Q: What is the target?

A: It is a halobacterial output domain-containing protein from Halobacteria, or possibly one domain of it. The site spans a helical surface, neighboring strands and adjoining loops.

Q: Here are the sequences, each numbered sequentially, without antibody numbering.

Target: MAPSTPRDSDTSPDLLVDIVETLETHGLPSDSYQLHDAVDVEALERLLVSSAGDVEVRFTVEGIQLVVTQDGVDVLLDEPAGSPDH

Starting nanobody: DVQLVESGGGLVQPGGSLRLSCAASGFTILNYDMGWFRQAPGKEREFIGAIAAGTEVTYYAVSEKGRFTISRDNSKNTLYLQMNSLRPEDTAVYYCAARDPSSDYPLNPSDYDYWGQGTLVTVSS

Folding the sequences together gives this model.
Amino acid sequence: MAPSTPRDSDTSPDLLVDIVETLETHGLPSDSYQLHDAVDVEALERLLVSSAGDVEVRFTVEGIQLVVTQDGVDVLLDEPAGSPDH
Amino acid sequence: DVQLVESGGGLVQPGGSLRLSCAASGFTILNYDMGWFRQAPGKEREFIGAIAAGTEVTYYAVSEKGRFTISRDNSKNTLYLQMNSLRPEDTAVYYCAARDPSSDYPLNPSDYDYWGQGTLVTVSS
Repeated sequence: MAPSTPRDSDTSPDLLVDIVETLETHGLPSDSYQLHDAVDVEALERLLVSSAGDVEVRFTVEGIQLVVTQDGVDVLLDEPAGSPDH
Repeated sequence: DVQLVESGGGLVQPGGSLRLSCAASGFTILNYDMGWFRQAPGKEREFIGAIAAGTEVTYYAVSEKGRFTISRDNSKNTLYLQMNSLRPEDTAVYYCAARDPSSDYPLNPSDYDYWGQGTLVTVSS
């Protein structure tokens, strides 16, 4: 098994990992979707660098709306993730 | 031929909301990168946001802090800009624009070939 941490110093290109972990935190396991259907993560990383953080990108994965900026990945929901108890 | 017509501008009080429409004819907006720009008197045209062709990916200038939302209604071939929490600094002519899809991001007004006439938004008490 590979090490749990990438070897690149200053692993800012961990955007893919951040997106996947954020979706998992909101109940969406990585084998339940194809991220490339929703967004080109490599292109997104290049955009955030070239725009000097002046741009926010939004896209949706399986009904979860993500917001990505130079500061990181967030989720935009009208209510807490998931139903309270169903 | 290709035409973009903005509407929905007008006078609104600070803190108010306004929804702009951009009706397109001569092409299918789903197949184009569509953008919203604005120009205040004496200033250069400013990027507000865009939606990428064939996707639901949207881009926004961070300076707007989530006050603006772009949406697309493909059945009406119409692009929308929902503007909330309006401030006097938002006073400008708002333009809808379209470009052929490209690997370049849809942020730069010089990459857009089709423009509407603009609709004036005035935020004043």

How do they meet?

A: All structures and outcomes here are computed predictions, untested by experiment. Binder T58, Y60 and V62 form backbone hydrogen bonds with target R58, E56 and D54, respectively. Binder Y59 in CDR2, with Y105 and L107 in CDR3, covers a hydrophobic patch around target L47.

Q: The first variant is A52L/Y105W. Binder A52 in CDR2 has no steady contact, while Y105 rests against target A43 and L47 and hydrogen-bonds to their backbone. What happens?

A: Predicted binding is greatly improved, making this the running best. W105 gives up those hydrogen bonds but contacts target V39, A43, L44, L47 and V57. Binder V57 gains target V39, and S103 bonds to R46 through backbone, while Y59 and L107 lose target V55. The larger indole probably covers the patch better, although L52, still without steady contact, may contribute.

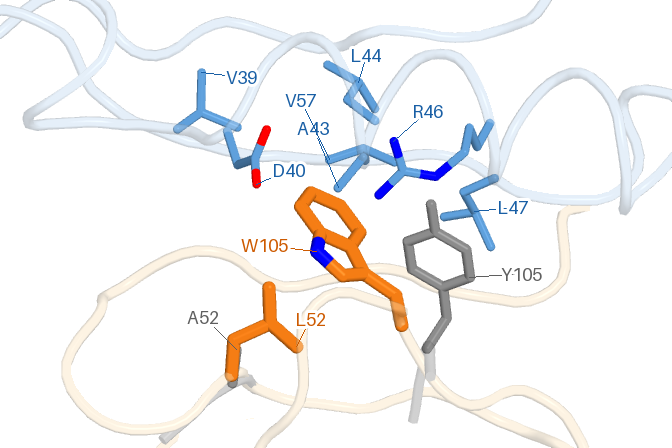
Y105W and A52L are shown with target V39, A43, L44 and L47, with old side chains gray, new ones orange and target residues blue. Only one of the repeated predictions is pictured each time, with dashes for its possible hydrogen bonds; some don't hold up in repeat predictions, and the text doesn't count them.

Q: What about T58Q/S103A? Binder T58 in CDR2 pairs with the backbone of target R58, and S103 in CDR3 bonds to target R46.

A: This variant is expected to be a much weaker binder. Q58 keeps the pairing, but A103 only grazes R46, and W105 trades target V39, L44 and V57 for R46. Poorer seating of the indole may explain the loss.

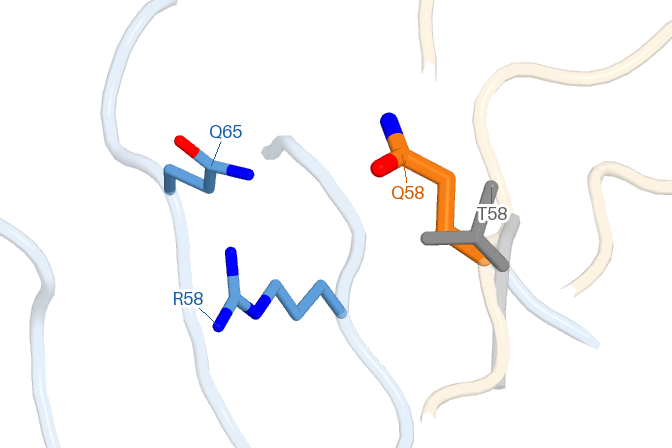
T58Q is shown with target R58 and Q65.

Q: And V57Q/S103Q? Binder V57 in CDR2 lies against target V39, and S103 has its bond to R46.

A: The calculation strongly disfavors it and gives no reliable placement of the binder. A polar glutamine may suit V39 poorly, but either mutation could be responsible.

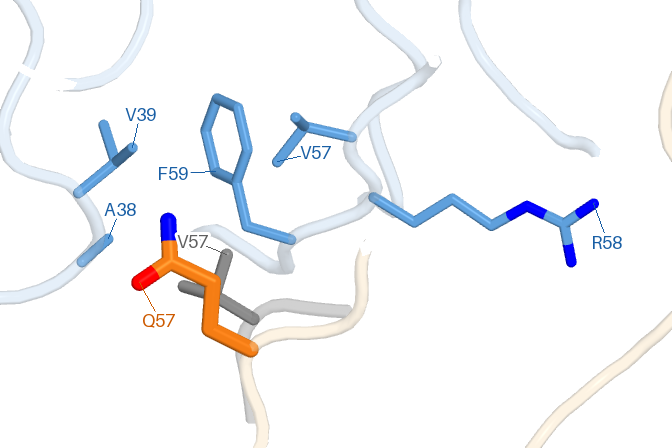
Binder V57Q is shown with target A38, V39, V57, R58 and F59.

Q: V57I/T58V changes the binder residues that meet target V39 and R58. How does it fare?

A: Predicted binding is sharply reduced, and the complex is too uncertain to read contacts from. Both mutations preserve beta branching, yet that similarity is evidently not enough.

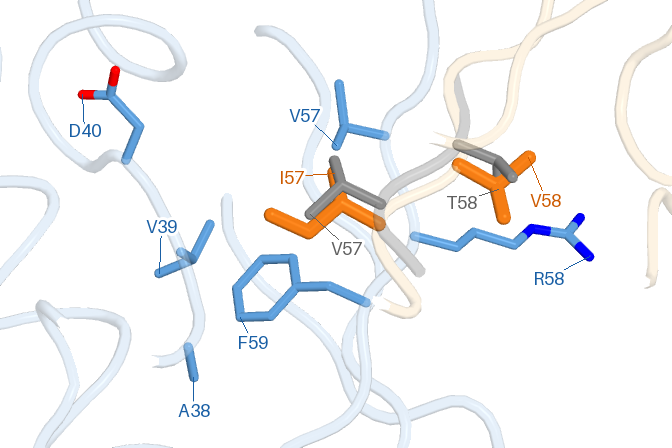
Binder V57I/T58V is shown with target A38, V39, R58 and F59.

Q: What does S103L/W105Y do? It replaces the serine bonded to target R46 and the tryptophan spanning the hydrophobic patch.

A: It is expected to bind much more weakly. L103 only brushes target D40 and A43. Y105 contacts target R46 and L47 and bonds to their backbone, but covers less of the patch, which is a plausible cost.

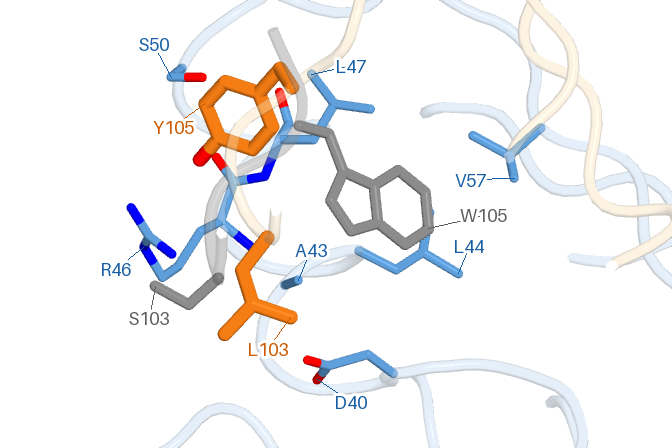
W105Y and S103L are shown with target D40, A43, R46 and L47.

Q: Consider T55G/E56G/S102D/S103P. Binder T55 in CDR2 and S102 in CDR3 lack steady contacts, E56 skims target R58, and S103 bonds to R46. What is the result?

A: Predicted binding is improved, and all four mutations join the running best. G56 lightly touches target R58, F59 and T60, and P103 grazes A43 and R46. G55 and D102 make no steady contact. Binder V57 loosens from target V39, and W105 from target V57. The contacts do not explain the gain. Perhaps the glycines ease a CDR2 turn while proline steadies CDR3.

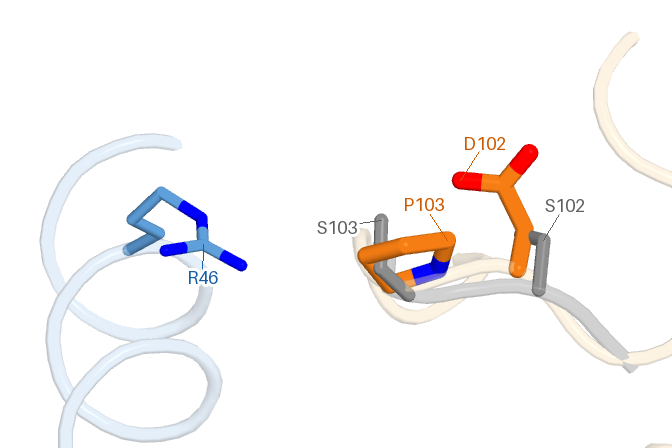
S103P and S102D are shown with target R46.

Q: How about V57E/W105L? Binder V57 now sits loosely by target A38, V39 and the strand, while W105 covers V39, A43, L44 and L47.

A: It is heavily disfavored by the calculation, with no dependable binding arrangement. Shrinking the indole and putting a charge beside hydrophobic residues could both hurt.

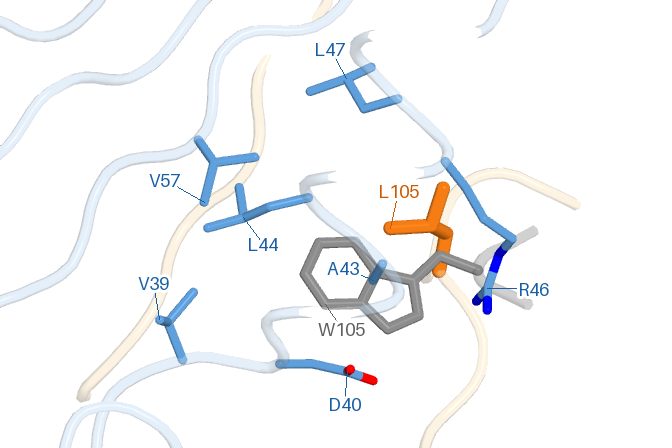
W105L is shown with target V39, A43, L44 and L47.

Q: In Y59N/P103N, the original tyrosine lies against target L47 and V57, and the proline grazes A43 and R46. What follows?

A: A much weaker binder is expected. N59 keeps target V57 but loses L47, while N103 stays peripheral. W105 gains target V57 and a bond to the A43 backbone but loses V39, and L107 trades target S51 for V55. Asparagine is probably too short to replace the ring over L47.

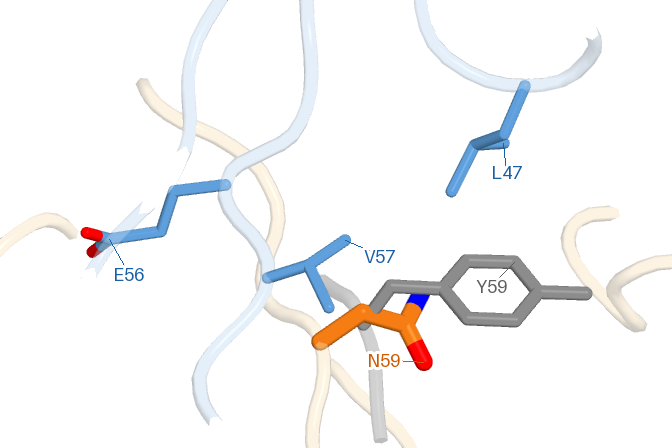
Y59N is shown with target L47, E56 and V57.

Q: And G56A/D104G? Binder G56 skims target R58 through T60, and D104 in CDR3 forms a salt bridge with target R46.

A: Predicted binding is greatly reduced, and the binder's position becomes uncertain. Glycine cannot make the salt bridge, and alanine may strain the CDR2 turn, but their effects cannot be separated.

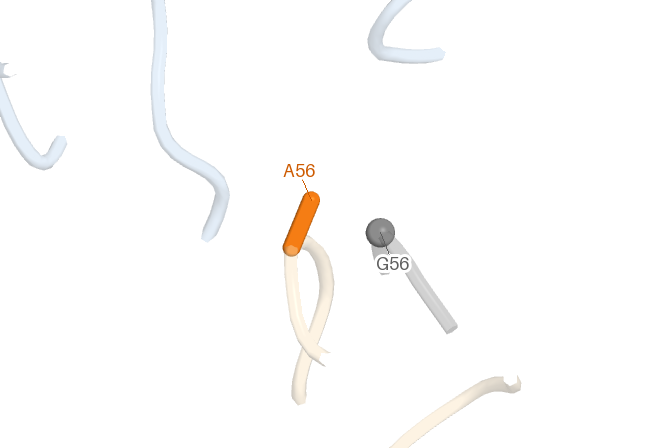
G56A is shown, with no target residue close enough to be drawn.

Q: What comes of T58Y/P103V, at the backbone partner of target R58 and the proline beside A43 and R46?

A: The calculation strongly disfavors it. The pairing and the light contacts at 103 persist, and binder F47 and V57 gain target V55 and V39, respectively. However, W105 exchanges target V39, A43 and L44 for R46, which likely outweighs those gains.

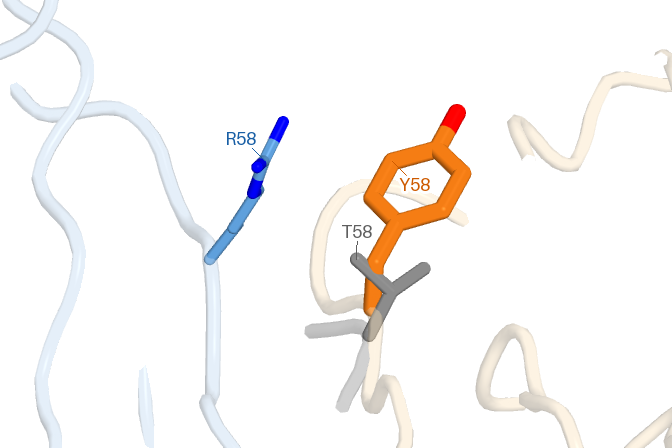
T58Y is shown with target R58.

Q: W105Y/L107I alters the indole on the patch and the leucine touching target L47 and S51. How does it compare?

A: Predicted binding is reduced. Y105 holds target A43, L44 and L47 but misses V39, and I107 keeps only S51. Both replacements seem to leave hydrophobic surface less covered.

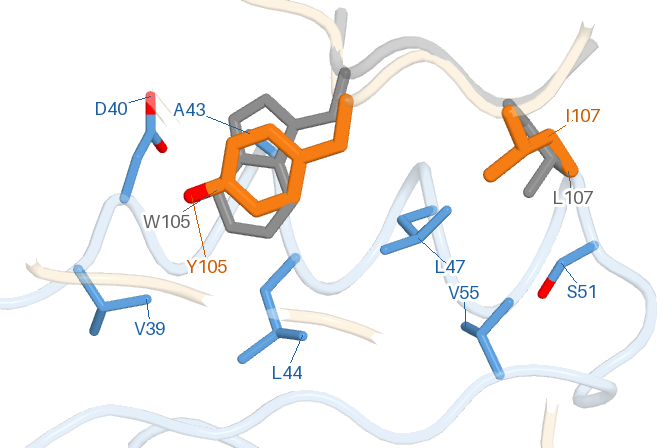
W105Y/L107I is shown with target V39, A43, L44, L47 and S51.

Q: What about G56L/T58V, where the glycine skims the target strand and the threonine pairs with it?

A: This is expected to be a far weaker binder. No trustworthy placement emerges, so contacts offer no explanation. Leucine may resist a backbone shape that glycine allows.

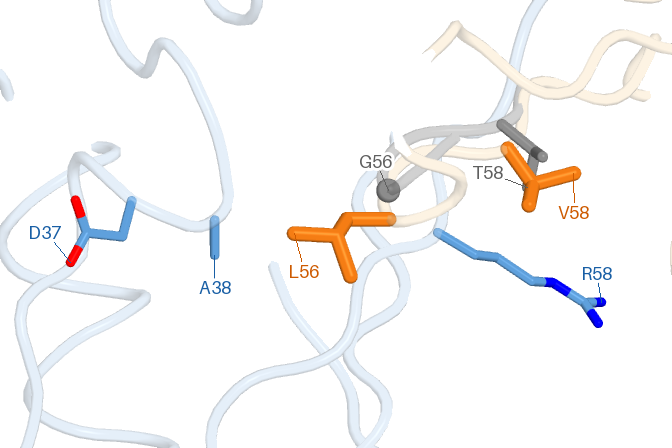
G56L/T58V is shown with target D37, A38 and R58.

Q: G56E/D102S restores two starting residues. Binder G56 lightly touches target R58 through T60, and D102 has no steady partner. Does it matter?

A: Yes, predicted binding is much reduced. Contacts at both positions stay similar, yet W105 loses target V39, and L107 trades L47 and S51 for V55. At least one of G56 and D102 therefore seems to help indirectly, perhaps through loop shape.

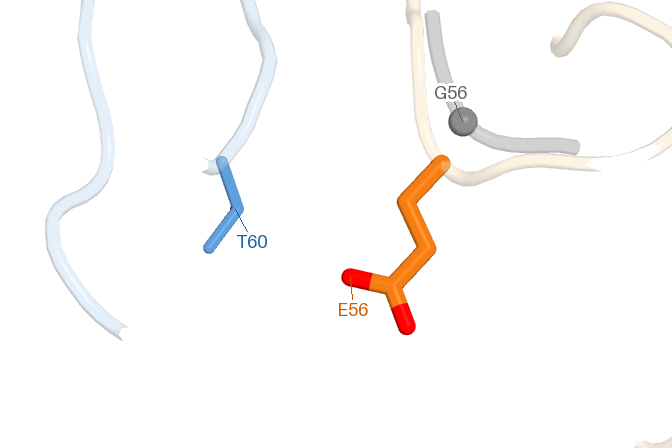
G56E is shown with target T60.

Q: And L30R/D100R/P103Y/W105Y? Binder L30 in CDR1 and D100 in CDR3 lack steady contacts, P103 grazes the target helix, and W105 covers the patch.

A: The calculation disfavors it by a wide margin. Neither arginine finds a steady partner, Y103 only brushes target D40, and Y105 contacts just R46 and L47. Lost coverage is a likely cause, though the added positive charge could also matter.

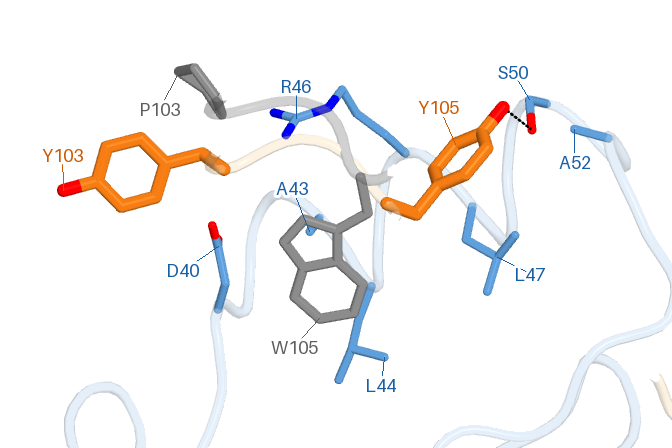
W105Y and P103Y are shown with target D40, A43, R46 and L47.

Q: How does Y59L/P103A fare, replacing the ring on target L47 and V57 and the proline near A43 and R46?

A: It is expected to be a weaker binder. Like asparagine, L59 retains target V57 but not L47, and A103 merely grazes R46. W105 again loses V39 while gaining target V57 and a bond to A43. Hydrophobicity alone may not replace the reach of tyrosine, although both variants also remove the proline.

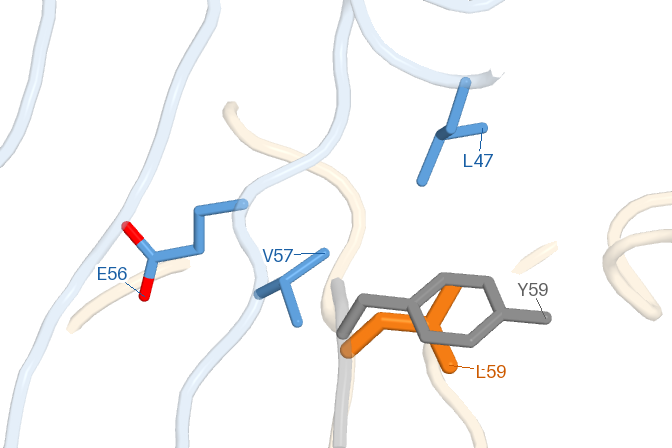
Y59L is shown with target L47, E56 and V57.

Q: What does G56V/T58Y do at the glycine beside the target strand and the threonine paired with target R58?

A: Predicted binding is greatly reduced, and the arrangement of the complex is unresolved. Extra bulk may distort CDR2, in keeping with the other replacements of G56.

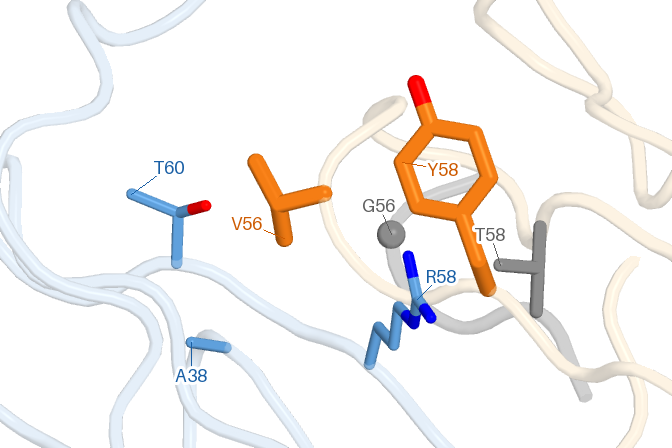
T58Y and G56V are shown with target A38, R58 and T60.

Q: Take M34S/T58S/W105Y/N108D. Binder M34 in CDR1 and N108 in CDR3 have no steady contacts, T58 pairs with target R58, and W105 covers the patch. What happens?

A: It is disfavored by the calculation. S58 keeps the pairing, while S34 and D108 find no steady partner. Y105 reaches target A43, L44, L47 and V57 but not V39, which binder V57 picks up. The smaller ring may be responsible, as may losing a methionine that usually sits in the nanobody core.

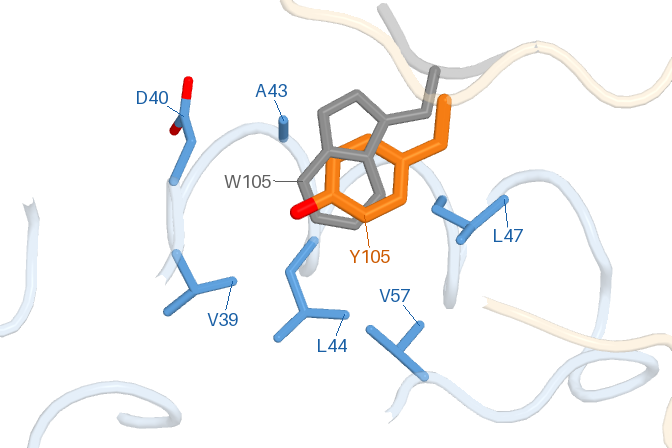
W105Y is shown with target V39, A43, L44, L47 and V57.

Q: And W105F/L107T, at the indole spanning target V39, A43, L44 and L47 and the leucine against L47 and S51?

A: A much weaker binder is expected. F105 sits against target R46, L47 and A52, while T107 hardly reaches target V55. Despite some new contacts with V39 and V55, binder Y59 loses L47 and D104 loses its salt bridge. The smaller side chains apparently let the interface shift.

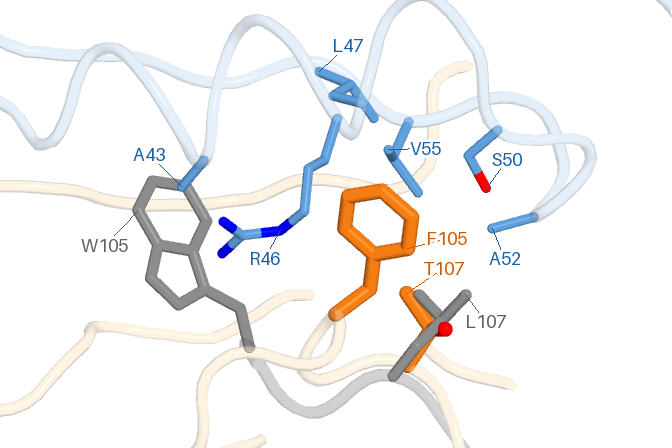
W105F/L107T is shown with target R46, L47, A52 and V55, with the old binder laid onto the new pose.

Q: Which design is best overall?

A: It carries A52L/T55G/E56G/S102D/S103P/Y105W. Its interface is modelled with confidence, and predicted binding is greatly improved over the start.

Final sequence: DVQLVESGGGLVQPGGSLRLSCAASGFTILNYDMGWFRQAPGKEREFIGAILAGGGVTYYAVSEKGRFTISRDNSKNTLYLQMNSLRPEDTAVYYCAARDPDPDWPLNPSDYDYWGQGTLVTVSS

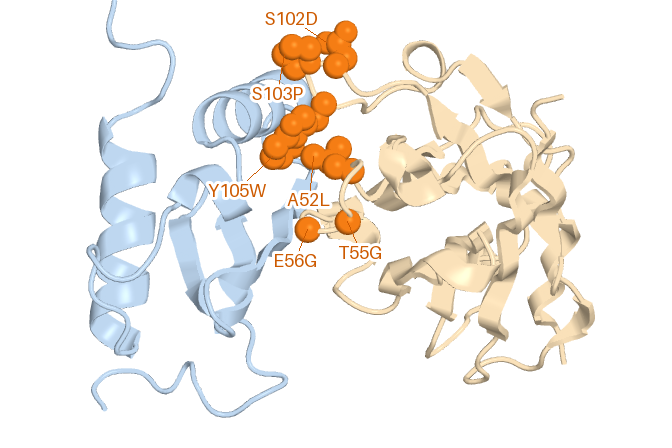
The final complex is shown with the target pale blue, the binder pale orange and side chains that differ from the start as orange spheres.

Q: What does this target want from a binder?

A: The predictions favor backbone pairing from binder T58, Y60 and V62 to target R58, E56 and D54, next to a well-covered hydrophobic patch. That means tryptophan at 105 across target V39, A43, L44 and L47, tyrosine at 59 over target L47 and V57, and leucine at 107 against L47 and S51. An acidic D104 complements target R46. They also favor G55, G56, D102 and P103 as a set, possibly for loop shape.

Variants with smaller residues at 59 or 105, anything larger than glycine at 56, or replacements at binder 57, 58, 104 or 107 are disfavored, even when the backbone pairing survives. Since every variant combines mutations, these preferences for individual positions remain inferences.